Engineer: What is the target, and where is its binding site?

Analyst: It is a DUF4166 domain-containing protein from Actinomycetes, possibly just one domain of it. The site spans an exposed strand edge, nearby loops and helical surfaces. All structures and binding effects here are computed, and none has been tested experimentally.

Engineer: The target sequence is: MADRKVIFAEGWDRACSLYALLREGGTIPEPEAGPSTVRLEQGERVLVETELGFGRHIGRNVTAPVRPQRKHGIGMLGIGPTVIIRALHNRRVRANNRRWARWAEEQATPRWQHLGIARTIMTDRRLLCDHNGWVIFGYPGVVELRPALQSWQFELHFTDTAPVRLVGAFGPWCSVALASLLYGPQGLTLPGFEVFANATGGSFPKPPPLPK

The starting minibinder, 93 residues long, is: EKMEAEDNEDHLTLDVELGPDVNDGKWVKLLDIDKKKGTLTLNKQIDNPYTPKFLKILFMMGPQNFYDSILEGKEEHGMTVLEILKAFLKAVE

A model of the two together, with the target as the first chain:
Amino acid sequence: MADRKVIFAEGWDRACSLYALLREGGTIPEPEAGPSTVRLEQGERVLVETELGFGRHIGRNVTAPVRPQRKHGIGMLGIGPTVIIRALHNRRVRANNRRWARWAEEQATPRWQHLGIARTIMTDRRLLCDHNGWVIFGYPGVVELRPALQSWQFELHFTDTAPVRLVGAFGPWCSVALASLLYGPQGLTLPGFEVFANATGGSFPKPPPLPK
Amino acid sequence: EKMEAEDNEDHLTLDVELGPDVNDGKWVKLLDIDKKKGTLTLNKQIDNPYTPKFLKILFMMGPQNFYDSILEGKEEHGMTVLEILKAFLKAVE
């Protein structure tokens, strides 16, 4: 508990300092020293390495019970590929599956899902998240950054893949950095960053609940 | 795009190879029928063009009828699981 408040306080202070630096026309500071676990492109610079809660706007896996074997006492379901097409068009079968179909559609509907904690590397070219293997988000594919600084998170929305949500003590720092990387100086005028322009020392939002 | 199906004592599965824009040559299990647990699972956590079609199939006939139809195609018509699944996908286009 005490360690968590200290970590979040430091993350917030670093975001405020970065905001002030970038408002004055500075650049994102040199990265921390340390070994890289990923292969970088020539000239690519690591800006931060941290751990963040990793979420995607995706559907859940759809699971249903089925009997594994029913050869004894089971009538024929039909014959050949023509029966497959006819079964798909059977109105009585479709009506009988209405409750299951509604449940299945709800499960498959994209929604924000917390997938775990991901080691996150932000470079001057891309965001890399290690969640059962590296997932790479290049900045050219981003259509929108949505910061939520009071919730310690940000979302990235893309042209051709599911949105990502990252949350944690460095969520605000990454939001400030991304705003500058994606939009240049005008990024710091995005709604929500005013909290850094009006900040008083030592004040920061309540850390988010621990993910389940 | 490449698809592979497996049918063994424990599982009936469909795997697909996704292109470089999503998971760069990774094989993803789209459909898994666990014969020991008696469950059918359809992957919705990875964007792909096949999951919506399989949802439509399951919506139209239900998971049990779908599984029984695969078994019938194999046992009475000599079709492979892959052939049956492709026939289903073609039927809902």
């Amino acid at each position: 508990m005490a360690d968590r408040k200290v970590i979040f306080a430091e993350g917030w202070d670093r975001a405020c300092s970065l905001y002030a630096l970038l408002r004055e026309g500075g650049t994102i500071p040199e990265p921390e020293a340390g070994p890289s676990t990923v292969r970088l492109e020539q000239g690519e610079r690591v800006l931060v390495e941290t751990e963040l809660g990793f979420g995607r706007h995706i559907g859940r896996n759809v699971t249903a019970p089925v009997r594994p074997q029913r050869k004894h006492g089971i009538g024929m379901l039909g014959i050949g590929p023509t029966v497959i097409i006819r079964a798909l068009h059977n109105r009585r079968v479709r009506a009988n599956n209405r409750r299951w179909a509604r449940w299945a559609e709800e499960q498959a509907t994209p929604r924000w899902q917390h997938l775990g904690i991901a080691r996150t590397i932000m470079t001057d070219r891309r965001l890399l998240c290690d969640h059962n293997g590296w997932v790479i988000f290049g900045y050219p594919g981003v259509v929108e950054l949505r910061p939520a600084l009071q919730s310690w998170q940000f979302e990235l929305h893309f042209t051709d893949t599911a949105p990502v949500r990252l949350v944690g003590a460095f969520g605000p720092w990454c939001s400030v950095a991304l705003a500058s990387l994606l939009y240049g100086p005008q990024g710091l005028t995005l709604p929500g960053f005013e909290v850094f322009a009006n900040a008083t020392g030592g004040s920061f939002p309540k850390p988010p609940p621990l993910p389940k | 795009e490449k698809m592979e199906a497996e049918d063994n004592e424990d599982h009936l599965t469909l795997d697909v190879e996704l292109g470089p824009d999503v998971n760069d040559g990774k094989w993803v299990k789209l459909l898994d029928i666990d014969k020991k647990k008696g469950t059918l699972t359809l992957n919705k956590q990875i964007d792909n063009p096949y999951t919506p079609k399989f949802l439509k199939i399951l919506f139209m006939m239900g998971p049990q009828n779908f599984y029984d139809s695969i078994l019938e195609g194999k046992e009475e018509h000599g079709m492979t699981v892959l052939e049956i699944l492709k026939a289903f996908l073609k039927a809902v286009e």

How do they meet?

Analyst: Binder Gly38, Leu40 and Leu42 pair backbones with target Val66, Ala64 and Val62, while the binder's helices lie against nearby, mostly nonpolar residues. This design is the first reference, and each step changes the best design so far.

Engineer: What does Lys44Pro + Gln45Glu do?

Analyst: The modelled interface is about as good as before, so the reference stays. In this binder loop, Pro44 keeps contact with target Arg60 and Ala108 but lacks lysine's backbone hydrogen bond to Asn61. Residue 45 shifts from target Asn61 to Ile58. Gains and losses may cancel.

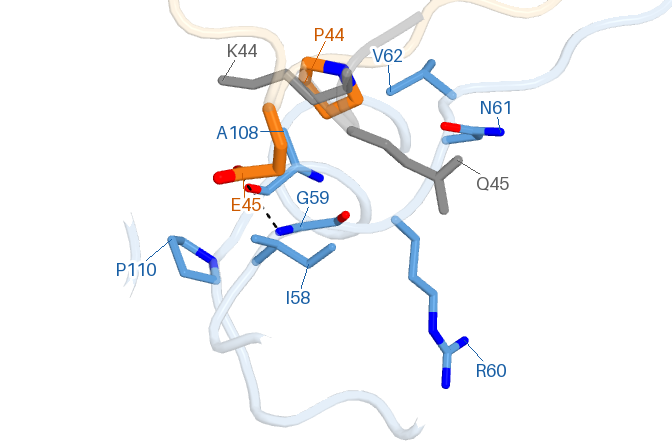
Lys44Pro + Gln45Glu near target Ile58, Asn61 and Ala108, with old side chains gray, new ones orange and target residues blue. Each close-up shows one of several predicted models, with close polar atoms joined by dashes; the text counts only contacts that most of the models share.

Engineer: And Ile33Val + Pro63Met?

Analyst: The modelled interaction gets weaker, with no reliable placement of the binder. Binder Ile33 only grazes target Val66, but Pro63, in the second helix, nestles against target Ala64 and Trp100. A long, flexible methionine may suit that spot poorly.

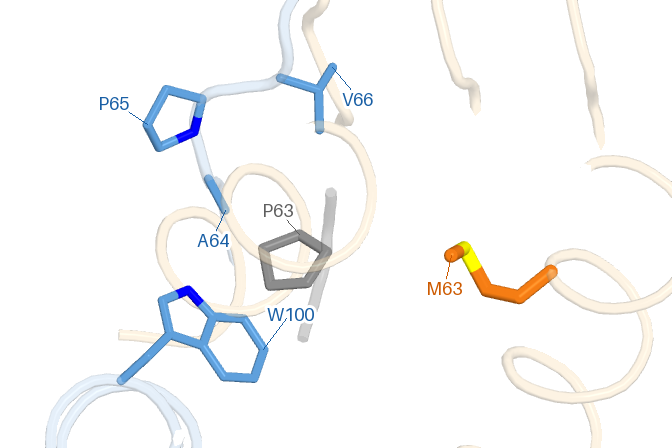
Pro63Met laid onto the earlier pose, near target Ala64 and Trp100.

Engineer: What about Gln64Ala + Asp68Leu, in that same helix?

Analyst: The pair is computed to be unfavorable, and the pose becomes uncertain. Binder Gln64 lies against target Val66 and hydrogen-bonds to the Arg67 backbone, which alanine's side chain cannot do. Asp68 only brushes target Arg67, so the glutamine is the likelier loss.

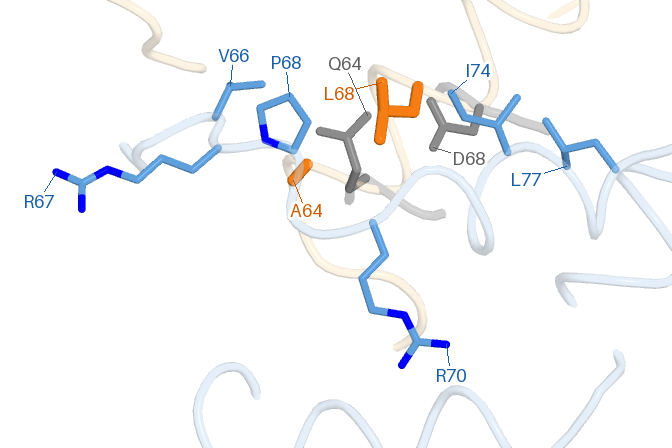
Gln64Ala + Asp68Leu near target Val66, Arg67 and Ile74.

Engineer: How does Leu58Glu + Glu76His fare?

Analyst: The modelled interface deteriorates and has no dependable pose. Leu58, in the binder's first helix, rests on target Trp100, where a carboxylate is probably a poor substitute for a nonpolar group. Binder Glu76 has no steady target contact to lose.

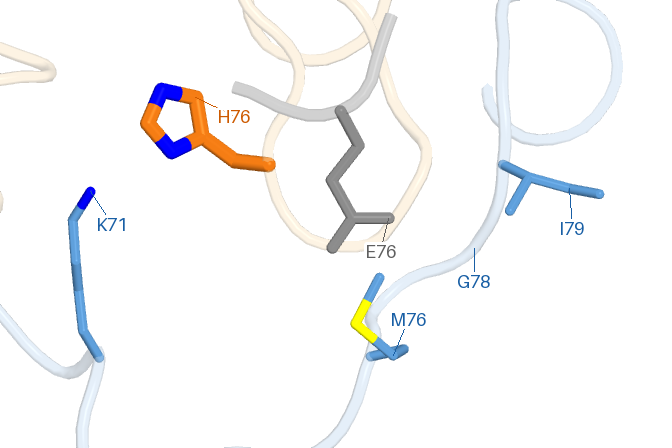
Glu76His laid onto the earlier pose, near target Lys71 and Met76.

Engineer: What comes of Gly62Pro + Ile84Leu?

Analyst: The modelled interaction weakens, again without a settled pose. Binder Gly62 skims target Asn97 from the turn between two helices, and Ile84 makes no lasting target contact. Proline might distort the turn, but the contacts do not explain the result.

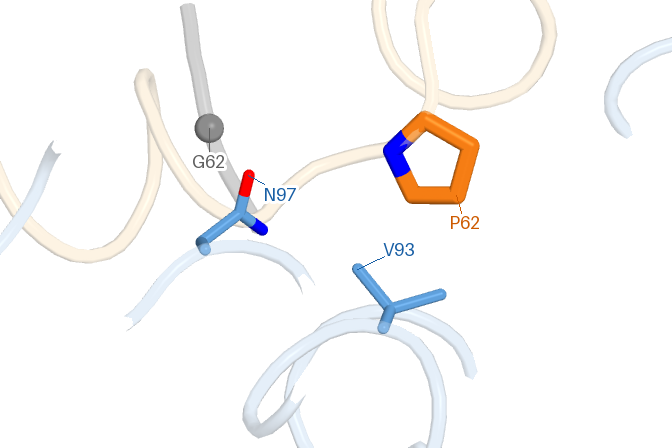
Gly62Pro laid onto the earlier pose, near target Val93 and Asn97.

Engineer: And Gly19Pro + Met60Ile?

Analyst: The modelled interface improves, making this the new reference. Binder Met60 meets target Leu88, whereas branched Ile60 also reaches Ile84 and Ala87 on that nonpolar helix face. Pro19, like the glycine, has no steady target contact, though it may stiffen its loop. Binder Lys26 and Asp47 also gain hydrogen bonds, to the target's Asn132 backbone and Thr161. Neither swap can be credited alone.

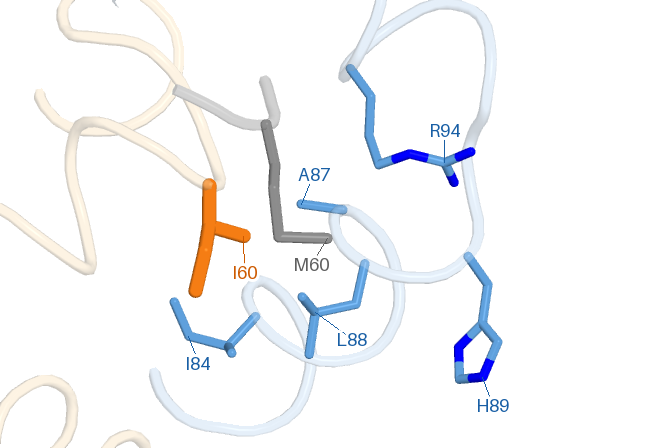
Met60Ile near target Ile84, Ala87 and Leu88.

Engineer: What happens with Glu72His + Gly73Tyr?

Analyst: These second-helix swaps are computed to be unfavorable. Binder Glu72 forms a salt bridge with target Arg70 and hydrogen-bonds to the Gly78 backbone; histidine does neither. Tyr73 gains packing and a hydrogen bond at target Ile79, but binder Ser69 and His77 lose their hold on that loop, apparently a poor trade.

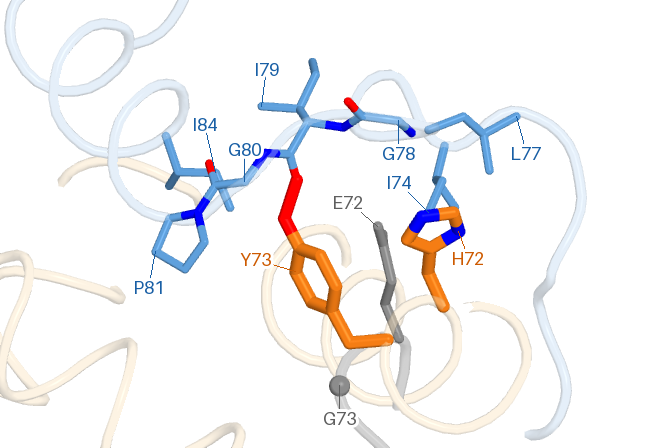
Glu72His + Gly73Tyr near target Leu77, Gly78 and Ile79.

Engineer: How about Asn23Tyr + Lys44Met?

Analyst: The modelled interaction gets stronger, and both loop swaps enter the reference. Binder residue 23 trades its contacts with target Trp134 for packing against Val135 and a hydrogen bond to Arg56. Met44 keeps lysine's contacts and adds target Val62. It may help by offering similar reach without a positive charge beside target Arg60, though the tyrosine could matter as much.

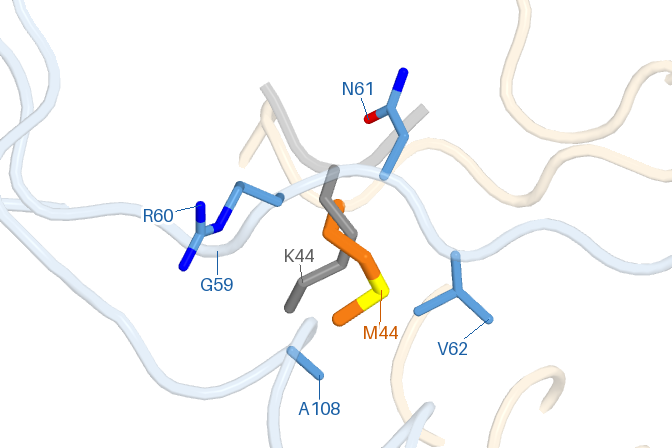
Lys44Met near target Arg60, Val62 and Ala108.

Engineer: What does Met61Phe + Glu72Met give?

Analyst: The modelled interface deteriorates sharply, leaving no trustworthy pose. Binder Met61 now touches target Val83 and Ile84, where a rigid ring may not fit. Replacing Glu72 again removes a side chain able to hydrogen-bond to the target's Gly78 backbone.

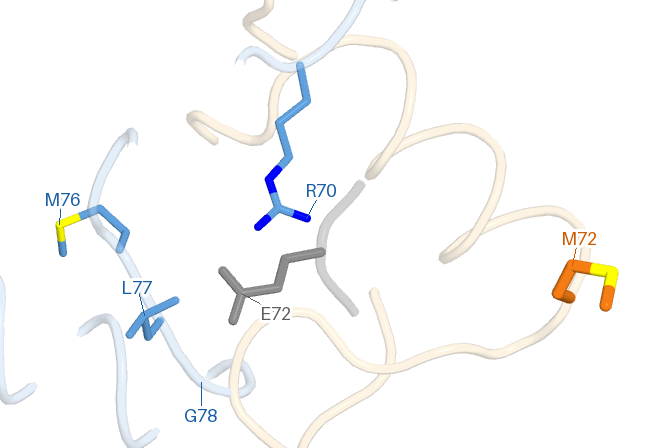
Glu72Met laid onto the earlier pose, near target Arg70, Leu77 and Gly78.

Engineer: And Lys26Glu + Tyr67Asn?

Analyst: The modelled interaction gets weaker. Binder Glu26 loses lysine's hydrogen bond to the target's Asn132 backbone. Binder Tyr67 covers target Val66 and Pro68, bonding to the latter's backbone, while the smaller asparagine lets go of Pro68 and bonds to the Arg67 backbone. Either loss could contribute.

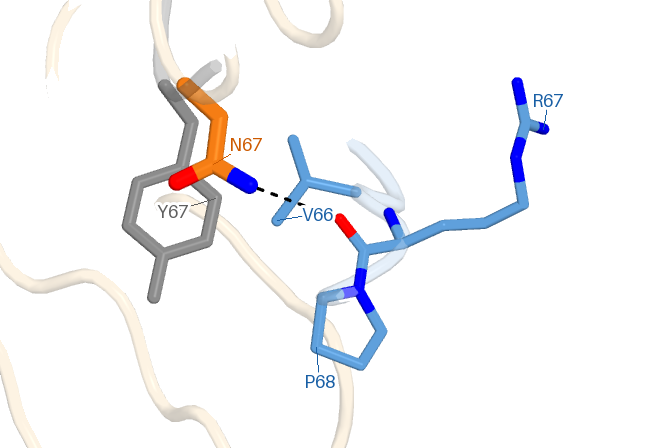
Tyr67Asn near target Val66, Arg67 and Pro68.

Engineer: What is the effect of Asp47Asn + Gln64Lys?

Analyst: It is computed to be unfavorable. Binder Asp47, in a loop, hydrogen-bonds to target Thr161 and the Ala162 backbone; asparagine bonds to the Asp160 backbone instead. Lys64 gives up glutamine's bond to target Arg67 and is left with only glancing contact, perhaps repelled by the arginine.

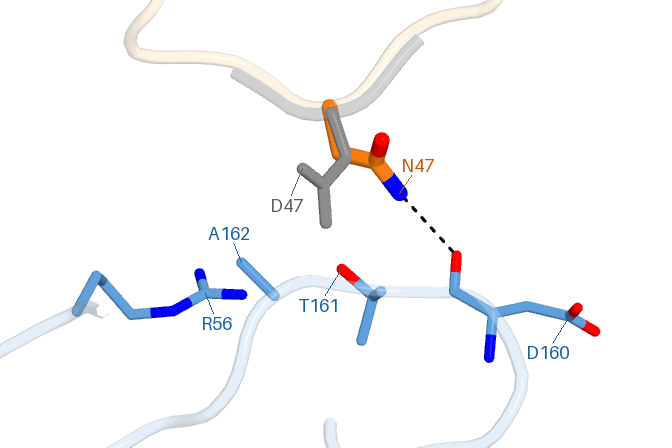
Asp47Asn near target Arg56, Thr161 and Ala162.

Engineer: What about Asp21Pro + Tyr67Phe?

Analyst: The modelled interaction gets much weaker, and the binder's placement is unclear. Phe67 lacks the hydroxyl that probably bonds to the target's Pro68 backbone. Binder Asp21 hardly reaches target Ile136, but proline could reshape its loop, so the hydroxyl may not be the cause.

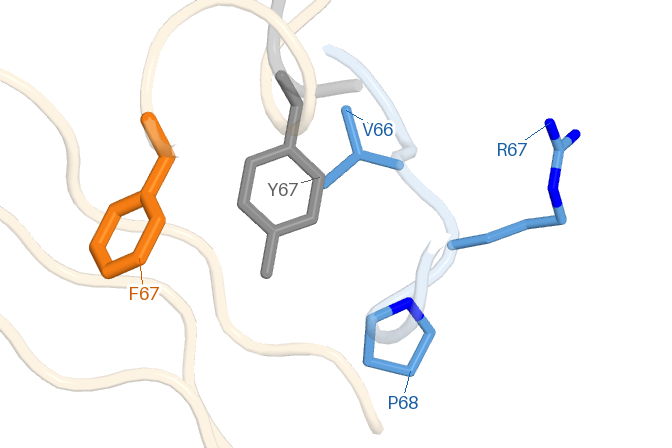
Tyr67Phe laid onto the earlier pose, near target Val66 and Pro68.

Engineer: How does Met44Arg + Asp47Lys turn out?

Analyst: It is computed to be strongly unfavorable, with no credible pose. Both swaps bring positive charge toward a target region containing Arg56 and Arg60, so repulsion is plausible. Lysine also cannot accept hydrogen bonds as binder Asp47 can around target Thr161.

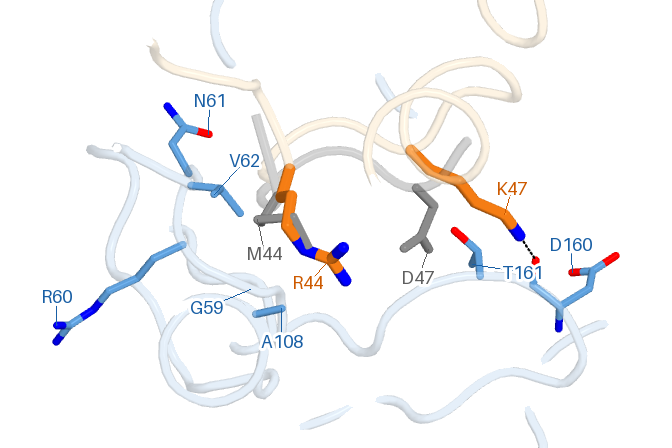
Met44Arg + Asp47Lys near target Arg60, Ala108 and Thr161.

Engineer: And Lys26Glu + Pro63Gln?

Analyst: The modelled interface deteriorates greatly. Binder residue 26 again loses its bond to target Asn132. Gln63 keeps target Ala64, adds Val66 and bonds to the Pro65 backbone, but leaves Trp100. As with methionine there, proline's compact fit may be what is missing. Binder Asp47 also loses its bond to Thr161.

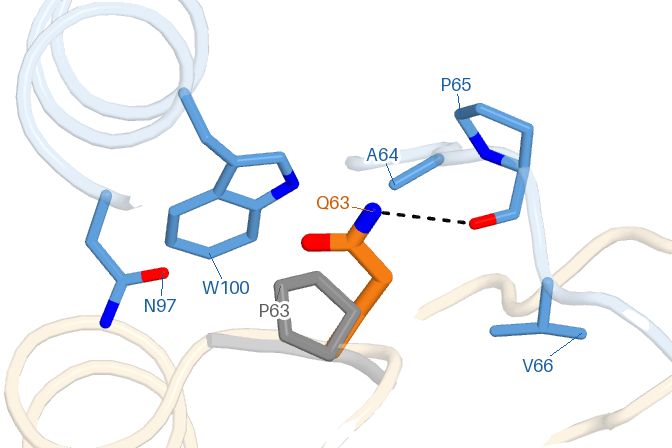
Pro63Gln near target Ala64, Pro65 and Trp100.

Engineer: What does Phe59Ile + Ile60Met do in the first helix?

Analyst: The modelled interaction strengthens, and this becomes the reference. Binder Ile59 keeps the backbone bond to target Asn97 and contact with Ala101 and Glu105, but drops phenylalanine's contact with Trp100 and Ala104. The restored Met60 keeps target Leu88 and releases Ala87. Shrinking contacts do not explain the gain, though a smaller residue 59 may seat more easily. Evidently Ile60 is not essential.

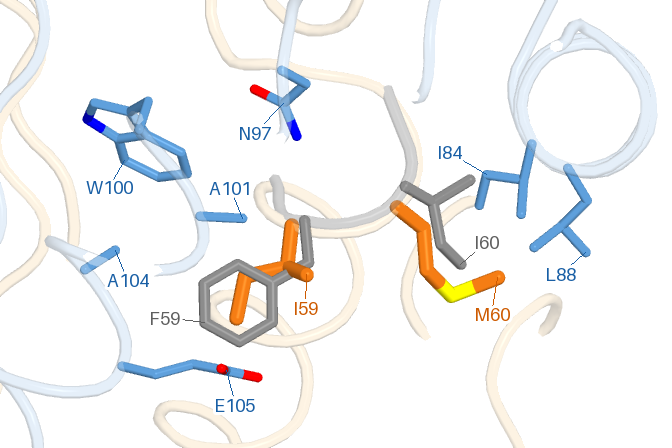
Phe59Ile + Ile60Met near target Leu88, Trp100 and Ala101.

Engineer: What about Met44Ile + Asp47Asn?

Analyst: The modelled interaction gets weaker. Binder Ile44 touches the same target residues as methionine. Asn47, however, loses aspartate's bonds to Thr161 and Ala162, along with the salt bridge it now makes to target Arg56. That points to the missing carboxylate, without isolating it.

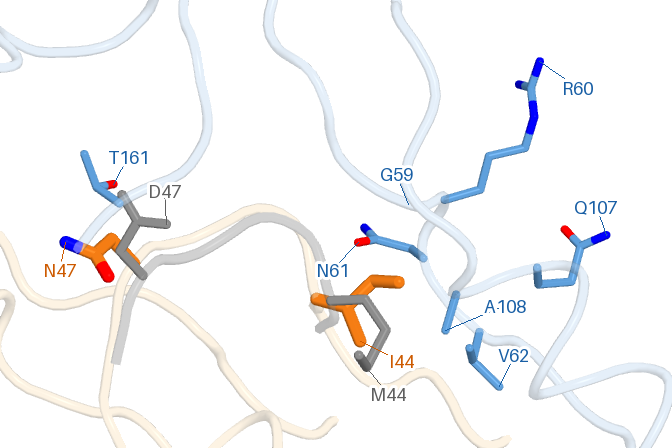
Met44Ile + Asp47Asn near target Arg60, Ala108 and Thr161.

Engineer: And Asn43His + Leu58Phe?

Analyst: The modelled interface deteriorates severely, and no pose is convincing. Binder Asn43 only brushes target Asn61, while Leu58 sits against Trp100 and bonds through its backbone to Asn97. Phenylalanine is nonpolar too but may crowd the tryptophan. With the glutamate result, this suggests that both size and polarity matter.

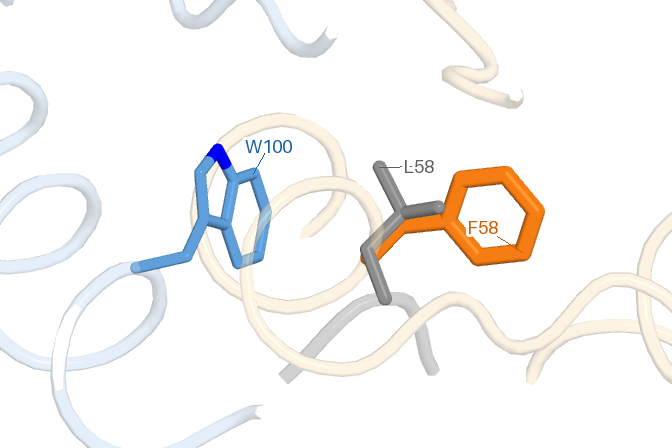
Leu58Phe laid onto the earlier pose, near target Trp100.

Engineer: Which design is best overall?

Analyst: The one carrying Gly19Pro + Asn23Tyr + Lys44Met + Phe59Ile, with Met60 back as it began. Its modelled interaction is much stronger than the starting design's, and its interface is predicted with confidence.

Its sequence is: EKMEAEDNEDHLTLDVELPPDVYDGKWVKLLDIDKKKGTLTLNMQIDNPYTPKFLKILIMMGPQNFYDSILEGKEEHGMTVLEILKAFLKAVE

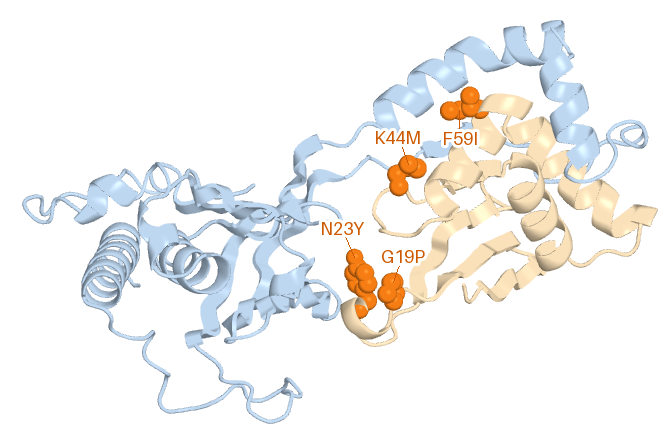
The final complex, with the target pale blue, the binder pale orange and side chains that differ from the start as orange spheres.

Engineer: So what does this target want from a binder?

Analyst: The predictions favor keeping binder residues 38, 40 and 42 paired with the target's strand edge. Beside it, they favor uncharged Met44 near target Val62 and Ala108, and acidic Asp47 at Arg56 and Thr161. The target's helices suit moderately sized nonpolar groups, with binder Leu58 and Pro63 at Trp100, Ile59 at Ala101 and Met60 at Leu88.

Along target Val66 to Pro68, the predictions favor the binder's Gln64 amide and Tyr67 ring. Binder Tyr23 covers target Val135, Lys26 donates a hydrogen bond to Asn132, and Glu72 seems worth keeping. They disfavor making 44 and 47 both positive, charge at 58, aromatic bulk at 58 or 61, and long side chains at 63. Because the swaps come in pairs, each single-position preference remains an inference.